The target is a polyketide cyclase from Pseudomonadota.

Target sequence: MATIWWEQAVAVPAAVAWAALRRVDRAQVLFSPVLVDGCMHGDIRELVFANGLQVKERIVSVDEQKRRVAYSAQGAPFEHHSASMQVVEDTRGGCRLIWVSDFLPDTLEEAVRPLVIEGAAAFAANLEAGHSLD

Starting binder sequence: NRYSPEELLEIFKESLKKELREYRKRLAEAKARGDEEKARRVEDAIRFIFEESYKGRKSLGFSDEQIEAVFREVRAS

Co-folded model of the target and the binder:
Amino acid sequence: MATIWWEQAVAVPAAVAWAALRRVDRAQVLFSPVLVDGCMHGDIRELVFANGLQVKERIVSVDEQKRRVAYSAQGAPFEHHSASMQVVEDTRGGCRLIWVSDFLPDTLEEAVRPLVIEGAAAFAANLEAGHSLD
Amino acid sequence: NRYSPEELLEIFKESLKKELREYRKRLAEAKARGDEEKARRVEDAIRFIFEESYKGRKSLGFSDEQIEAVFREVRAS
Repeated sequence: MATIWWEQAVAVPAAVAWAALRRVDRAQVLFSPVLVDGCMHGDIRELVFANGLQVKERIVSVDEQKRRVAYSAQGAPFEHHSASMQVVEDTRGGCRLIWVSDFLPDTLEEAVRPLVIEGAAAFAANLEAGHSLD
Repeated sequence: NRYSPEELLEIFKESLKKELREYRKRLAEAKARGDEEKARRVEDAIRFIFEESYKGRKSLGFSDEQIEAVFREVRAS
């Protein structure tokens, strides 16, 4: 059984980070260069990683009050996948990205963990640089 | 489009090289300390990445020859 819990400091206000994160159809820009392409049809986003991995993710919830996106990677290789990204205030004027990913089989952990860590860093870097999601 | 097909193939190659380098380091470290469970999980991750990278590149329309050339170069790096 595998759970990844990663927290990333982001040197922008929580409202700024949330304004970007809630645009779930623009993840390929927000998480660049870890993601290199993406599109969304209905509630499913299709994403392409720099290493060639492709995933389809169902957006389960976009919670404005909690500033939280919940999603699930669809199909193989996951037997089960549930994840969330949440933005919370930081007392020092920035915010934190809280990224939780729960999945099976747990043998995928070594492949998934680097992508979460690199993605969180890319998220922070893009927001701190003020990059447009357009 | 942000990247041409040729640019994407190069990006995929360089990303795989970076990741394989890190996995090989982690594998060597796990073996050096006798952590057999970690070593197996790292080996499985390497296999997984190449298998899924192959499927992804096929889905994007790259030929078997293009993908095999990338993998050959990556494995030799």

All structures and binding changes here are computed predictions, and none has been checked by measurement.

## Mutant 1

How does Tyr23Phe + Lys38Ala + Arg41Met compare with the starting binder, the first baseline?

Result: It is predicted to be strongly deleterious, so the baseline stays. The binder's Tyr23 loses the hydroxyl that hydrogen-bonded to the backbone of target Glu110. Its Lys38 and Arg41 give up salt bridges to target Glu110 and Asp106, respectively. Met41 rests against that glutamate, but a nonpolar contact is probably a poor replacement for polar partners on this acidic patch.

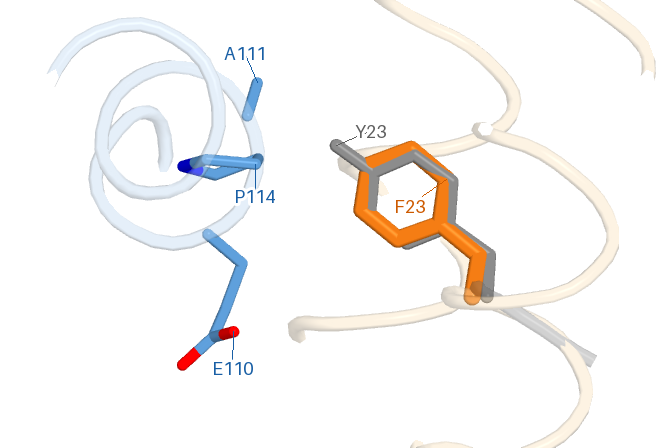
Tyr23Phe beside target Glu110, Ala111 and Pro114, with the old side chain gray, the new one orange and target residues blue. These views use one predicted model apiece and draw its polar contacts as dashes; the text follows the consensus of the predictions, so the two can differ.

## Mutant 2

What does Asn1Ser + Phe12His + Arg26Lys + Ser59Asn do?

Result: The prediction is beneficial, and this becomes the baseline. In the binder's first helix, Phe12 lay against target Ala50 and Gly52. His12 lies against Asn51 and Gly52 and hydrogen-bonds to the Gly52 backbone, which phenylalanine's ring cannot do. Binder Lys26 keeps the salt bridge to target Glu110, Asn59 keeps the hydrogen bond to target Gln54, and Ser1 grazes target Asp37. The histidine is a plausible contributor, though no swap is tested alone.

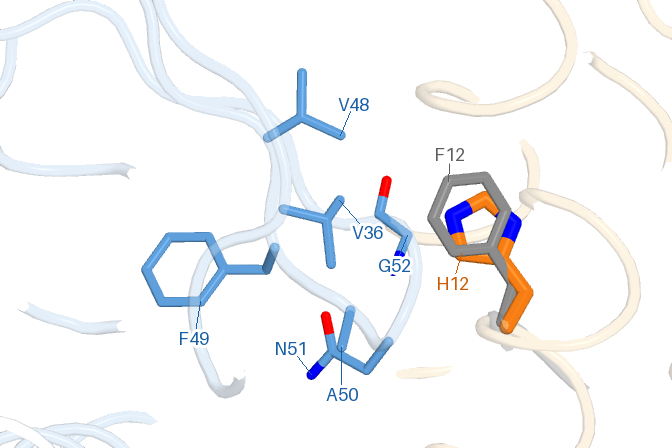
Phe12His beside target Ala50, Asn51 and Gly52.

## Mutant 3

How does the binder fare with Lys18Met + Lys26Leu?

Result: This pair is predicted to be highly deleterious and is dropped. Binder Lys18 only brushed target Glu118, whereas Lys26 formed a salt bridge with target Glu110. Neither nonpolar replacement holds a steady contact. Removing positive charge opposite these glutamates, especially the bridge, is the likely cost.

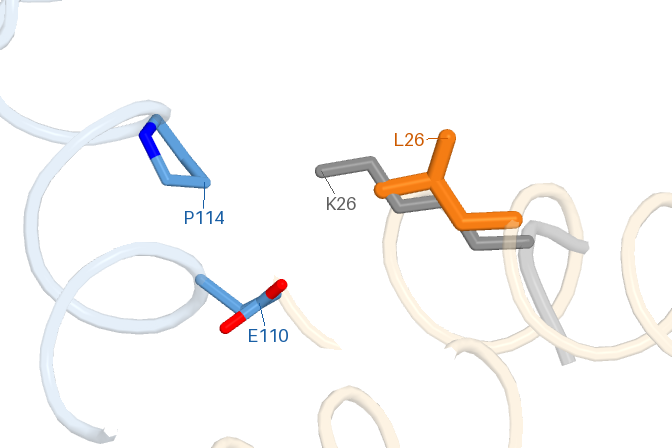
Lys26Leu near target Glu110 and Pro114.

## Mutant 4

What is expected of Glu19Lys + Glu52Tyr?

Result: A large deleterious effect is predicted, and the baseline stands. Binder Glu19 hydrogen-bonded to target Asn51 but sat near the like charge of target Glu118; Lys19 trades that bond for a salt bridge with Glu118. In the second helix, Tyr52 extends the old contact with target Leu53 to Ala76 and Pro77. Both look attractive, yet binder Ile49 and Leu60 lose their contacts with target Ala111 and Gln54. The contacts do not clearly explain so large a loss.

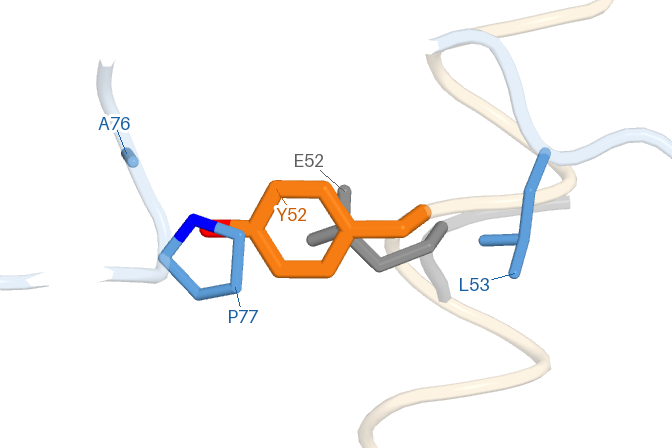
Glu52Tyr beside target Leu53, Ala76 and Pro77.

## Mutant 5

Does Ser15Thr + Leu60Thr change the prediction?

Result: It comes out about neutral, and the baseline is kept. Binder Thr15 sits against target Ala50 and Asn51 as serine did, with its hydrogen bond moving from the backbone of Asn51 to that of Ala50. Either small hydroxyl side chain appears to suit this loop. Binder Thr60 gives up most of leucine's contact with target Val48 and Gln54, and Asn59 loses its bond to Gln54, with little net effect.

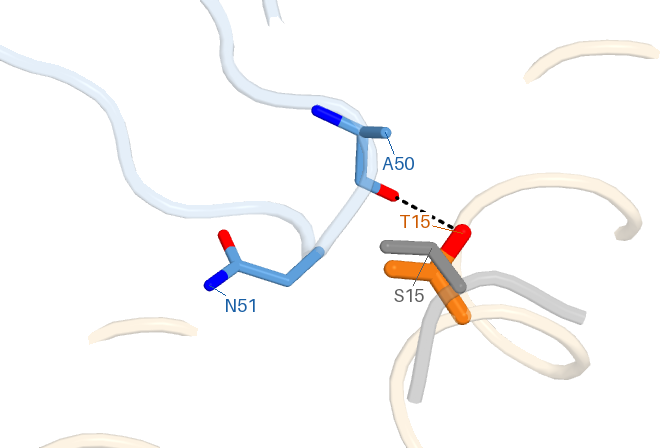
Ser15Thr beside target Ala50 and Asn51.

## Mutant 6

What happens with His12Lys + Ser15Thr?

Result: The combination is predicted to be strongly deleterious and is discarded. Binder Lys12 still touches target Gly52 but lacks histidine's backbone hydrogen bond and its contact with target Asn51. Binder Ser53 and Asn59 also lose hydrogen bonds. Thr15 behaves as in mutant 5, where it was tolerated, so suspicion falls on exchanging a compact polar ring for a flexible, charged chain.

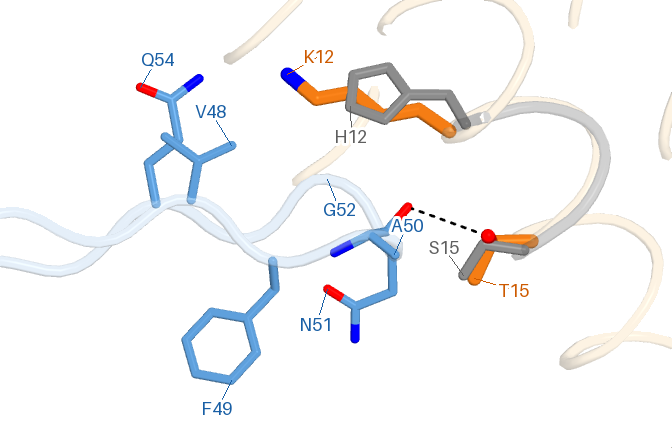
His12Lys + Ser15Thr beside target Ala50, Asn51 and Gly52.

## Mutant 7

How does Glu19Tyr + Arg57Met compare with the baseline?

Result: It is predicted to be beneficial and takes over as the baseline. Binder Tyr19 reaches across target Asn51, Pro114, Leu115 and Glu118, hydrogen-bonding to Glu118 where the old glutamate faced a like charge. Neighboring binder Lys18 now forms a salt bridge with Glu118 too. Binder Arg57 only skimmed target Gly52, and Met57 has no lasting contact. Relieved repulsion and broader packing at position 19 are therefore the likelier explanation.

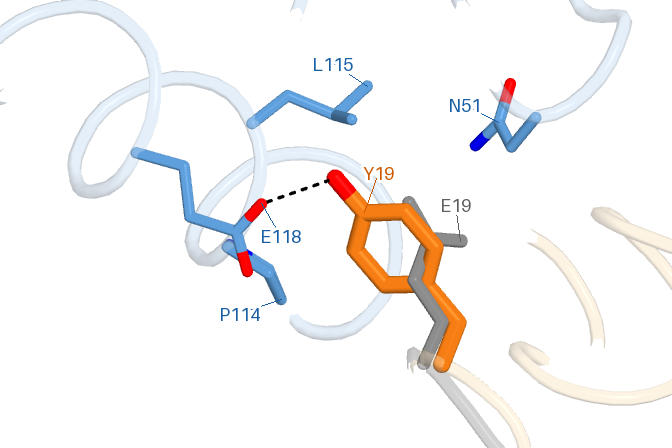
Glu19Tyr among target Asn51, Pro114, Leu115 and Glu118.

## Mutant 8

What follows from Leu8Ile + Lys26Tyr + Arg41Asp + Gly56Ser?

Result: The predicted effect is severely deleterious, so none is kept. Binder Lys26 and Arg41 lose their salt bridges to target Glu110 and Asp106, and the binder docks differently. Ile8 now meets target Gly93, Tyr26 meets target Ser132, and Ser56 hydrogen-bonds to target Arg67 and Glu89. Removing two positive charges and adding a negative one plausibly disfavors the original acidic site.

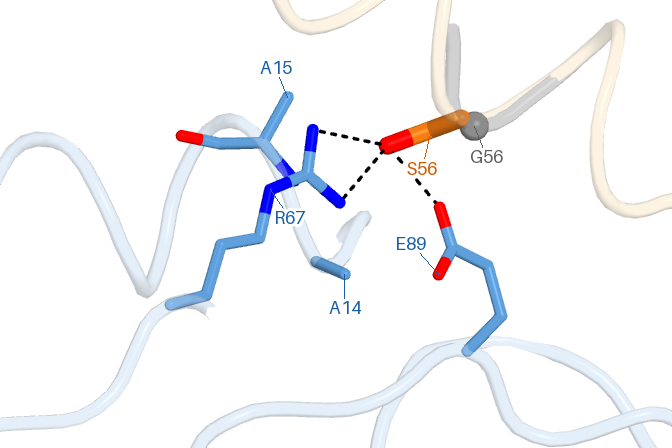
Gly56Ser near target Arg67 and Glu89, with the two designs superimposed.

## Mutant 9

What is the effect of Leu8Ile + Leu16Arg?

Result: It is predicted to be deleterious, and the baseline holds. Binder Ile8 and Arg16 press more closely on target Val36 and Asn51, respectively, than the leucines did. However, the binder shifts, and its His12 loses hydrogen bonds to the backbone of target Ala50 and Gly52. New contacts with target Ser32 and Pro33 apparently do not compensate.

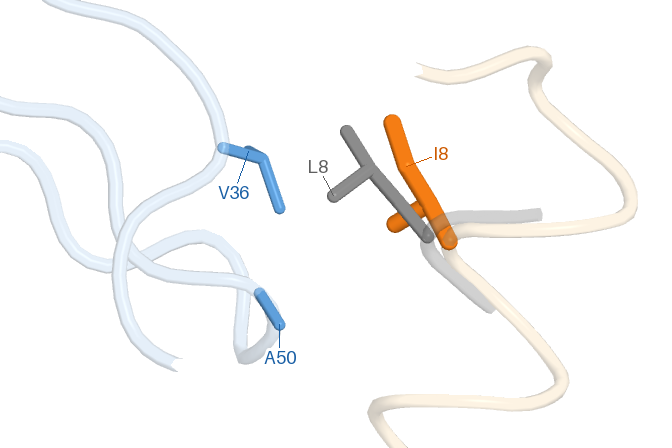
Leu8Ile near target Val36 and Ala50, with the two designs superimposed.

## Mutant 10

Where does His12Arg + Leu16Met + Lys18Leu leave the design?

Result: The prediction is strongly deleterious, and the swaps are dropped. No reliable docked arrangement emerges, so only the old contacts can be read. Binder His12 bonded to the backbone of target Ala50 and Gly52, Leu16 grazed target Asn51, and Lys18 paired with target Glu118. As in mutant 6, a long cationic chain may be a poor substitute for histidine.

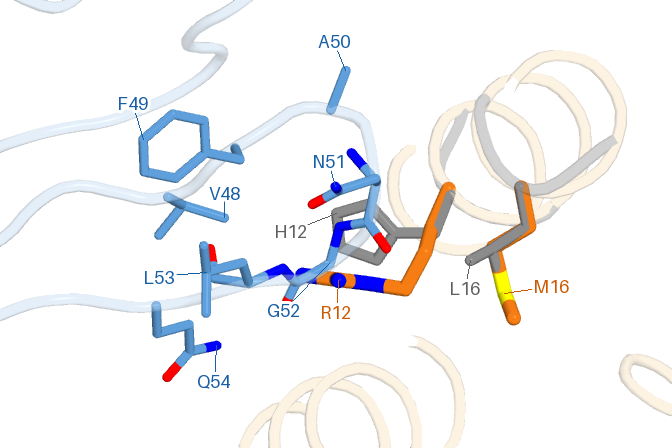
His12Arg + Leu16Met overlaid on the baseline complex near target Ala50, Asn51 and Gly52.

## Mutant 11

How does Leu16Arg + Lys18Ile + Phe48Met + Glu52Asp fare?

Result: This set is predicted to be highly deleterious, leaving the baseline unchanged. The mutant cannot be placed with confidence. It removes the binder's Phe48 ring from a nonpolar patch of target Pro77, Leu108 and Ala111, shortens the side chain resting on target Leu53, and gives up the Lys18 bridge to target Glu118. Arg16 also appeared in mutant 9. Any of these could contribute.

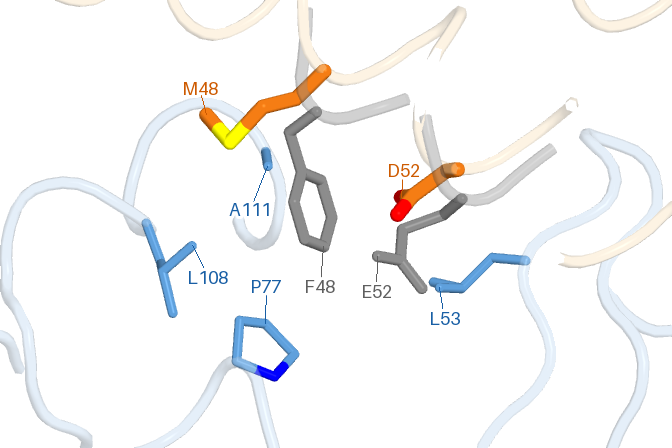
Phe48Met + Glu52Asp overlaid on the baseline complex near target Leu53, Pro77, Leu108 and Ala111.

## Mutant 12

What does Ile11Thr + Leu16Val + Arg41Asp do?

Result: A strongly deleterious change is predicted, and it is not adopted. The binder shifts, and none of the new residues keeps a steady contact. Its Ile11 had packed against target Ala50, Leu16 had brushed target Asn51, and Arg41 had held target Asp106 by a salt bridge and a backbone hydrogen bond. Shorter side chains probably lose reach, while Asp41 may be repelled.

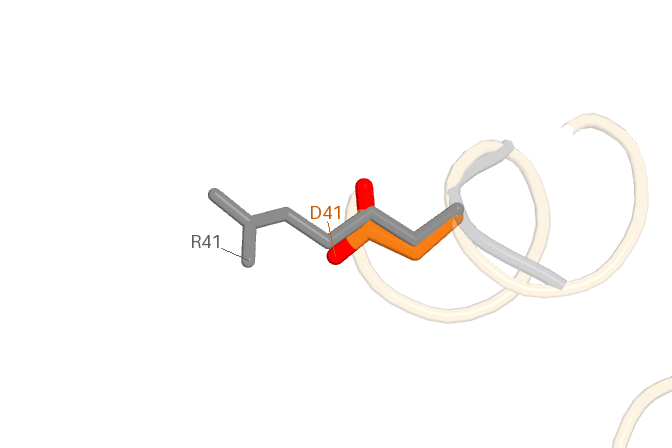
Arg41Asp with the two designs superimposed and no target residue close enough to draw.

## Mutant 13

What is predicted for Ile11Tyr + Lys18Ala + Arg41Lys + Ala45Ser?

Result: It scores as severely deleterious, and the baseline remains. With no dependable placement, the cause is uncertain. Binder Ile11 and Ala45 sat against target Ala50 and Glu110/Ala111, respectively, where extra bulk or polarity may fit poorly. Ala18 cannot bridge to target Glu118, although Lys41 retains the charge that paired with target Asp106.

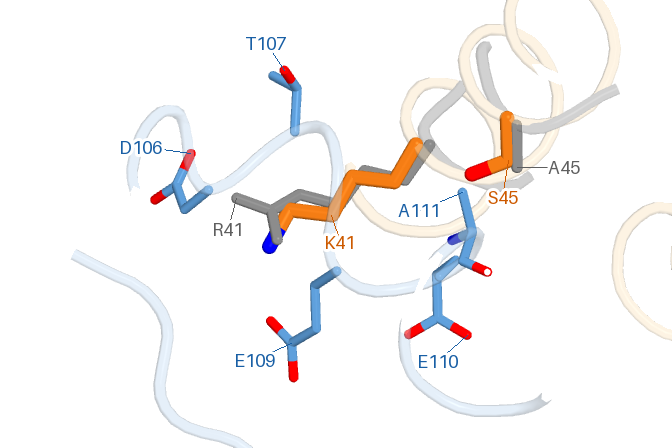
Arg41Lys + Ala45Ser near target Asp106, Glu110 and Ala111.

## Mutant 14

How does Ser15Leu + Tyr19Arg + Ala45Leu + Phe48Met compare?

Result: These swaps are predicted to be very deleterious and are set aside. Again the model finds no trustworthy complex. Leucines replace two small binder residues that lay against the target, possibly crowding it, and Leu15 has no hydroxyl for the backbone of target Asn51. The binder also loses the rings that covered target Pro114/Leu115 and Pro77/Leu108.

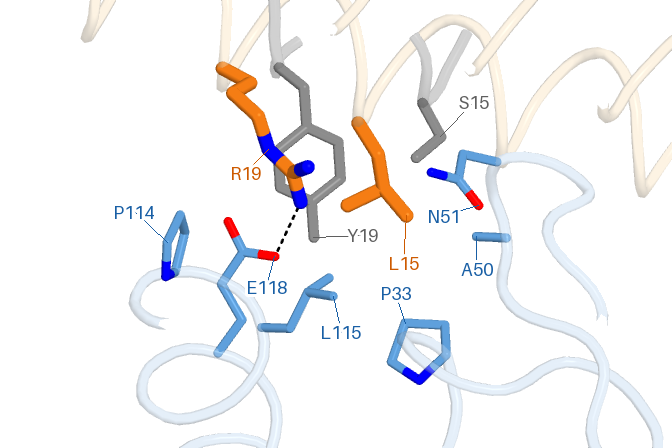
Ser15Leu + Tyr19Arg overlaid on the baseline complex near target Ala50, Asn51, Pro114 and Glu118.

## Mutant 15

What happens with Glu52Gln + Ser53Phe?

Result: The pair is predicted to be deleterious, so the baseline stays. Binder Gln52 rests on target Leu53 just as glutamate did. Phe53 loses serine's hydrogen bond to the backbone of target Asn51 and makes only a glancing contact, while binder Arg41 loses its bond to the backbone of target Asp106. A large ring may sit awkwardly beside the Asn51 loop.

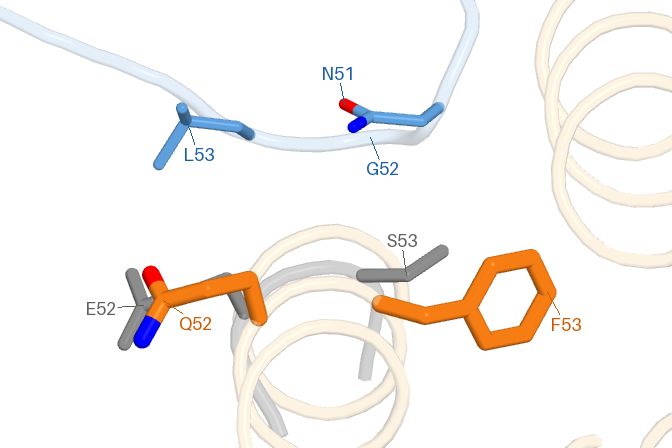
Glu52Gln + Ser53Phe beside target Asn51, Gly52 and Leu53.

## Mutant 16

What is the effect of Tyr19Gln + Ser53Ala + Leu60Tyr?

Result: The effect is predicted to be beneficial, making this the baseline. Binder Gln19 gives up tyrosine's broad contacts but hydrogen-bonds to target Asn51, as the original glutamate did, without its charge. Ala53 loses serine's hydrogen bond, suggesting that bulk was the greater problem in mutant 15. Tyr60 lightly touches target Gln54. Binder Leu16 and Ile49 settle against target Asn51 and Ala111, while Lys18 and Arg41 lose their salt bridges. Closer packing may outweigh those losses, but no single swap can be credited.

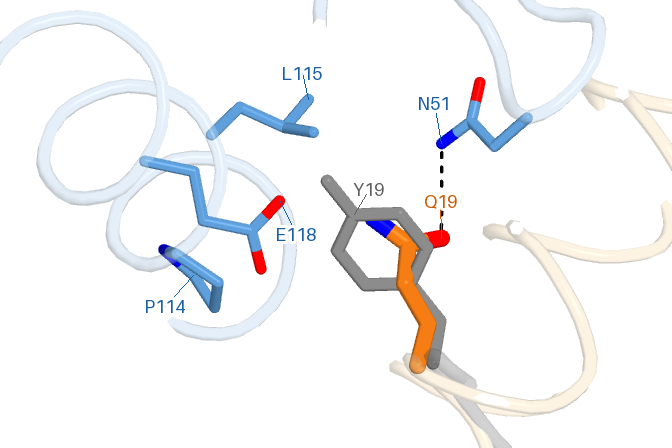
Tyr19Gln beside target Asn51, Pro114, Leu115 and Glu118.

## What the predictions favor

Mutant 16 is the best design overall, with a confidently modelled interface and far better predicted binding than the start. It carries Asn1Ser + Phe12His + Glu19Gln + Arg26Lys + Ser53Ala + Arg57Met + Ser59Asn + Leu60Tyr.

Final binder sequence: SRYSPEELLEIHKESLKKQLREYRKKLAEAKARGDEEKARRVEDAIRFIFEEAYKGMKNYGFSDEQIEAVFREVRAS

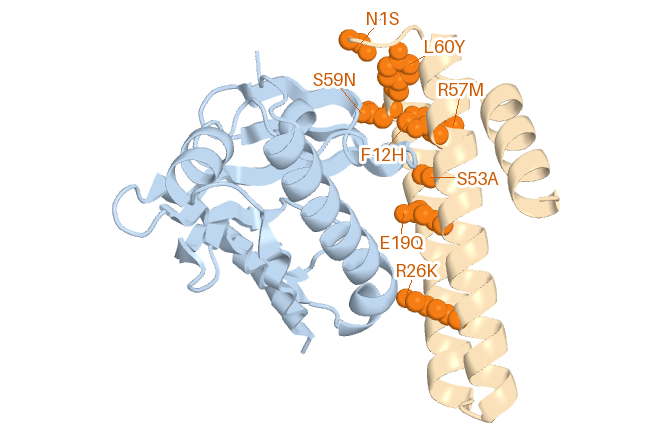
The final complex, with the target pale blue, the binder pale orange and side chains that differ from the start as orange spheres.

Around target Ala50, Asn51 and Gly52, the predictions favor hydrogen-bonding partners: histidine at binder position 12, serine or threonine at 15, and uncharged glutamine at 19, where tyrosine also does well. Binder Ile11 and Leu16 pack alongside, position 53 seems best kept small, and Gly56 and Asn59 bond to target Gln54.

At target Glu110, they favor the binder's Tyr23 hydroxyl and positive charges at 26 and 38. Arg41 is retained, though its salt bridge appears dispensable. Binder Ala45, Phe48 and Ile49 cover target Ala111, with the ring also reaching Pro77 and Leu108.

Since every mutant combines swaps, these preferences are inferences. They argue against long cationic side chains at binder positions 12 and 19, bulk at 15, 45 and 53, losing the ring at 48, and stripping or reversing the positive charge that faces the target's acidic patch.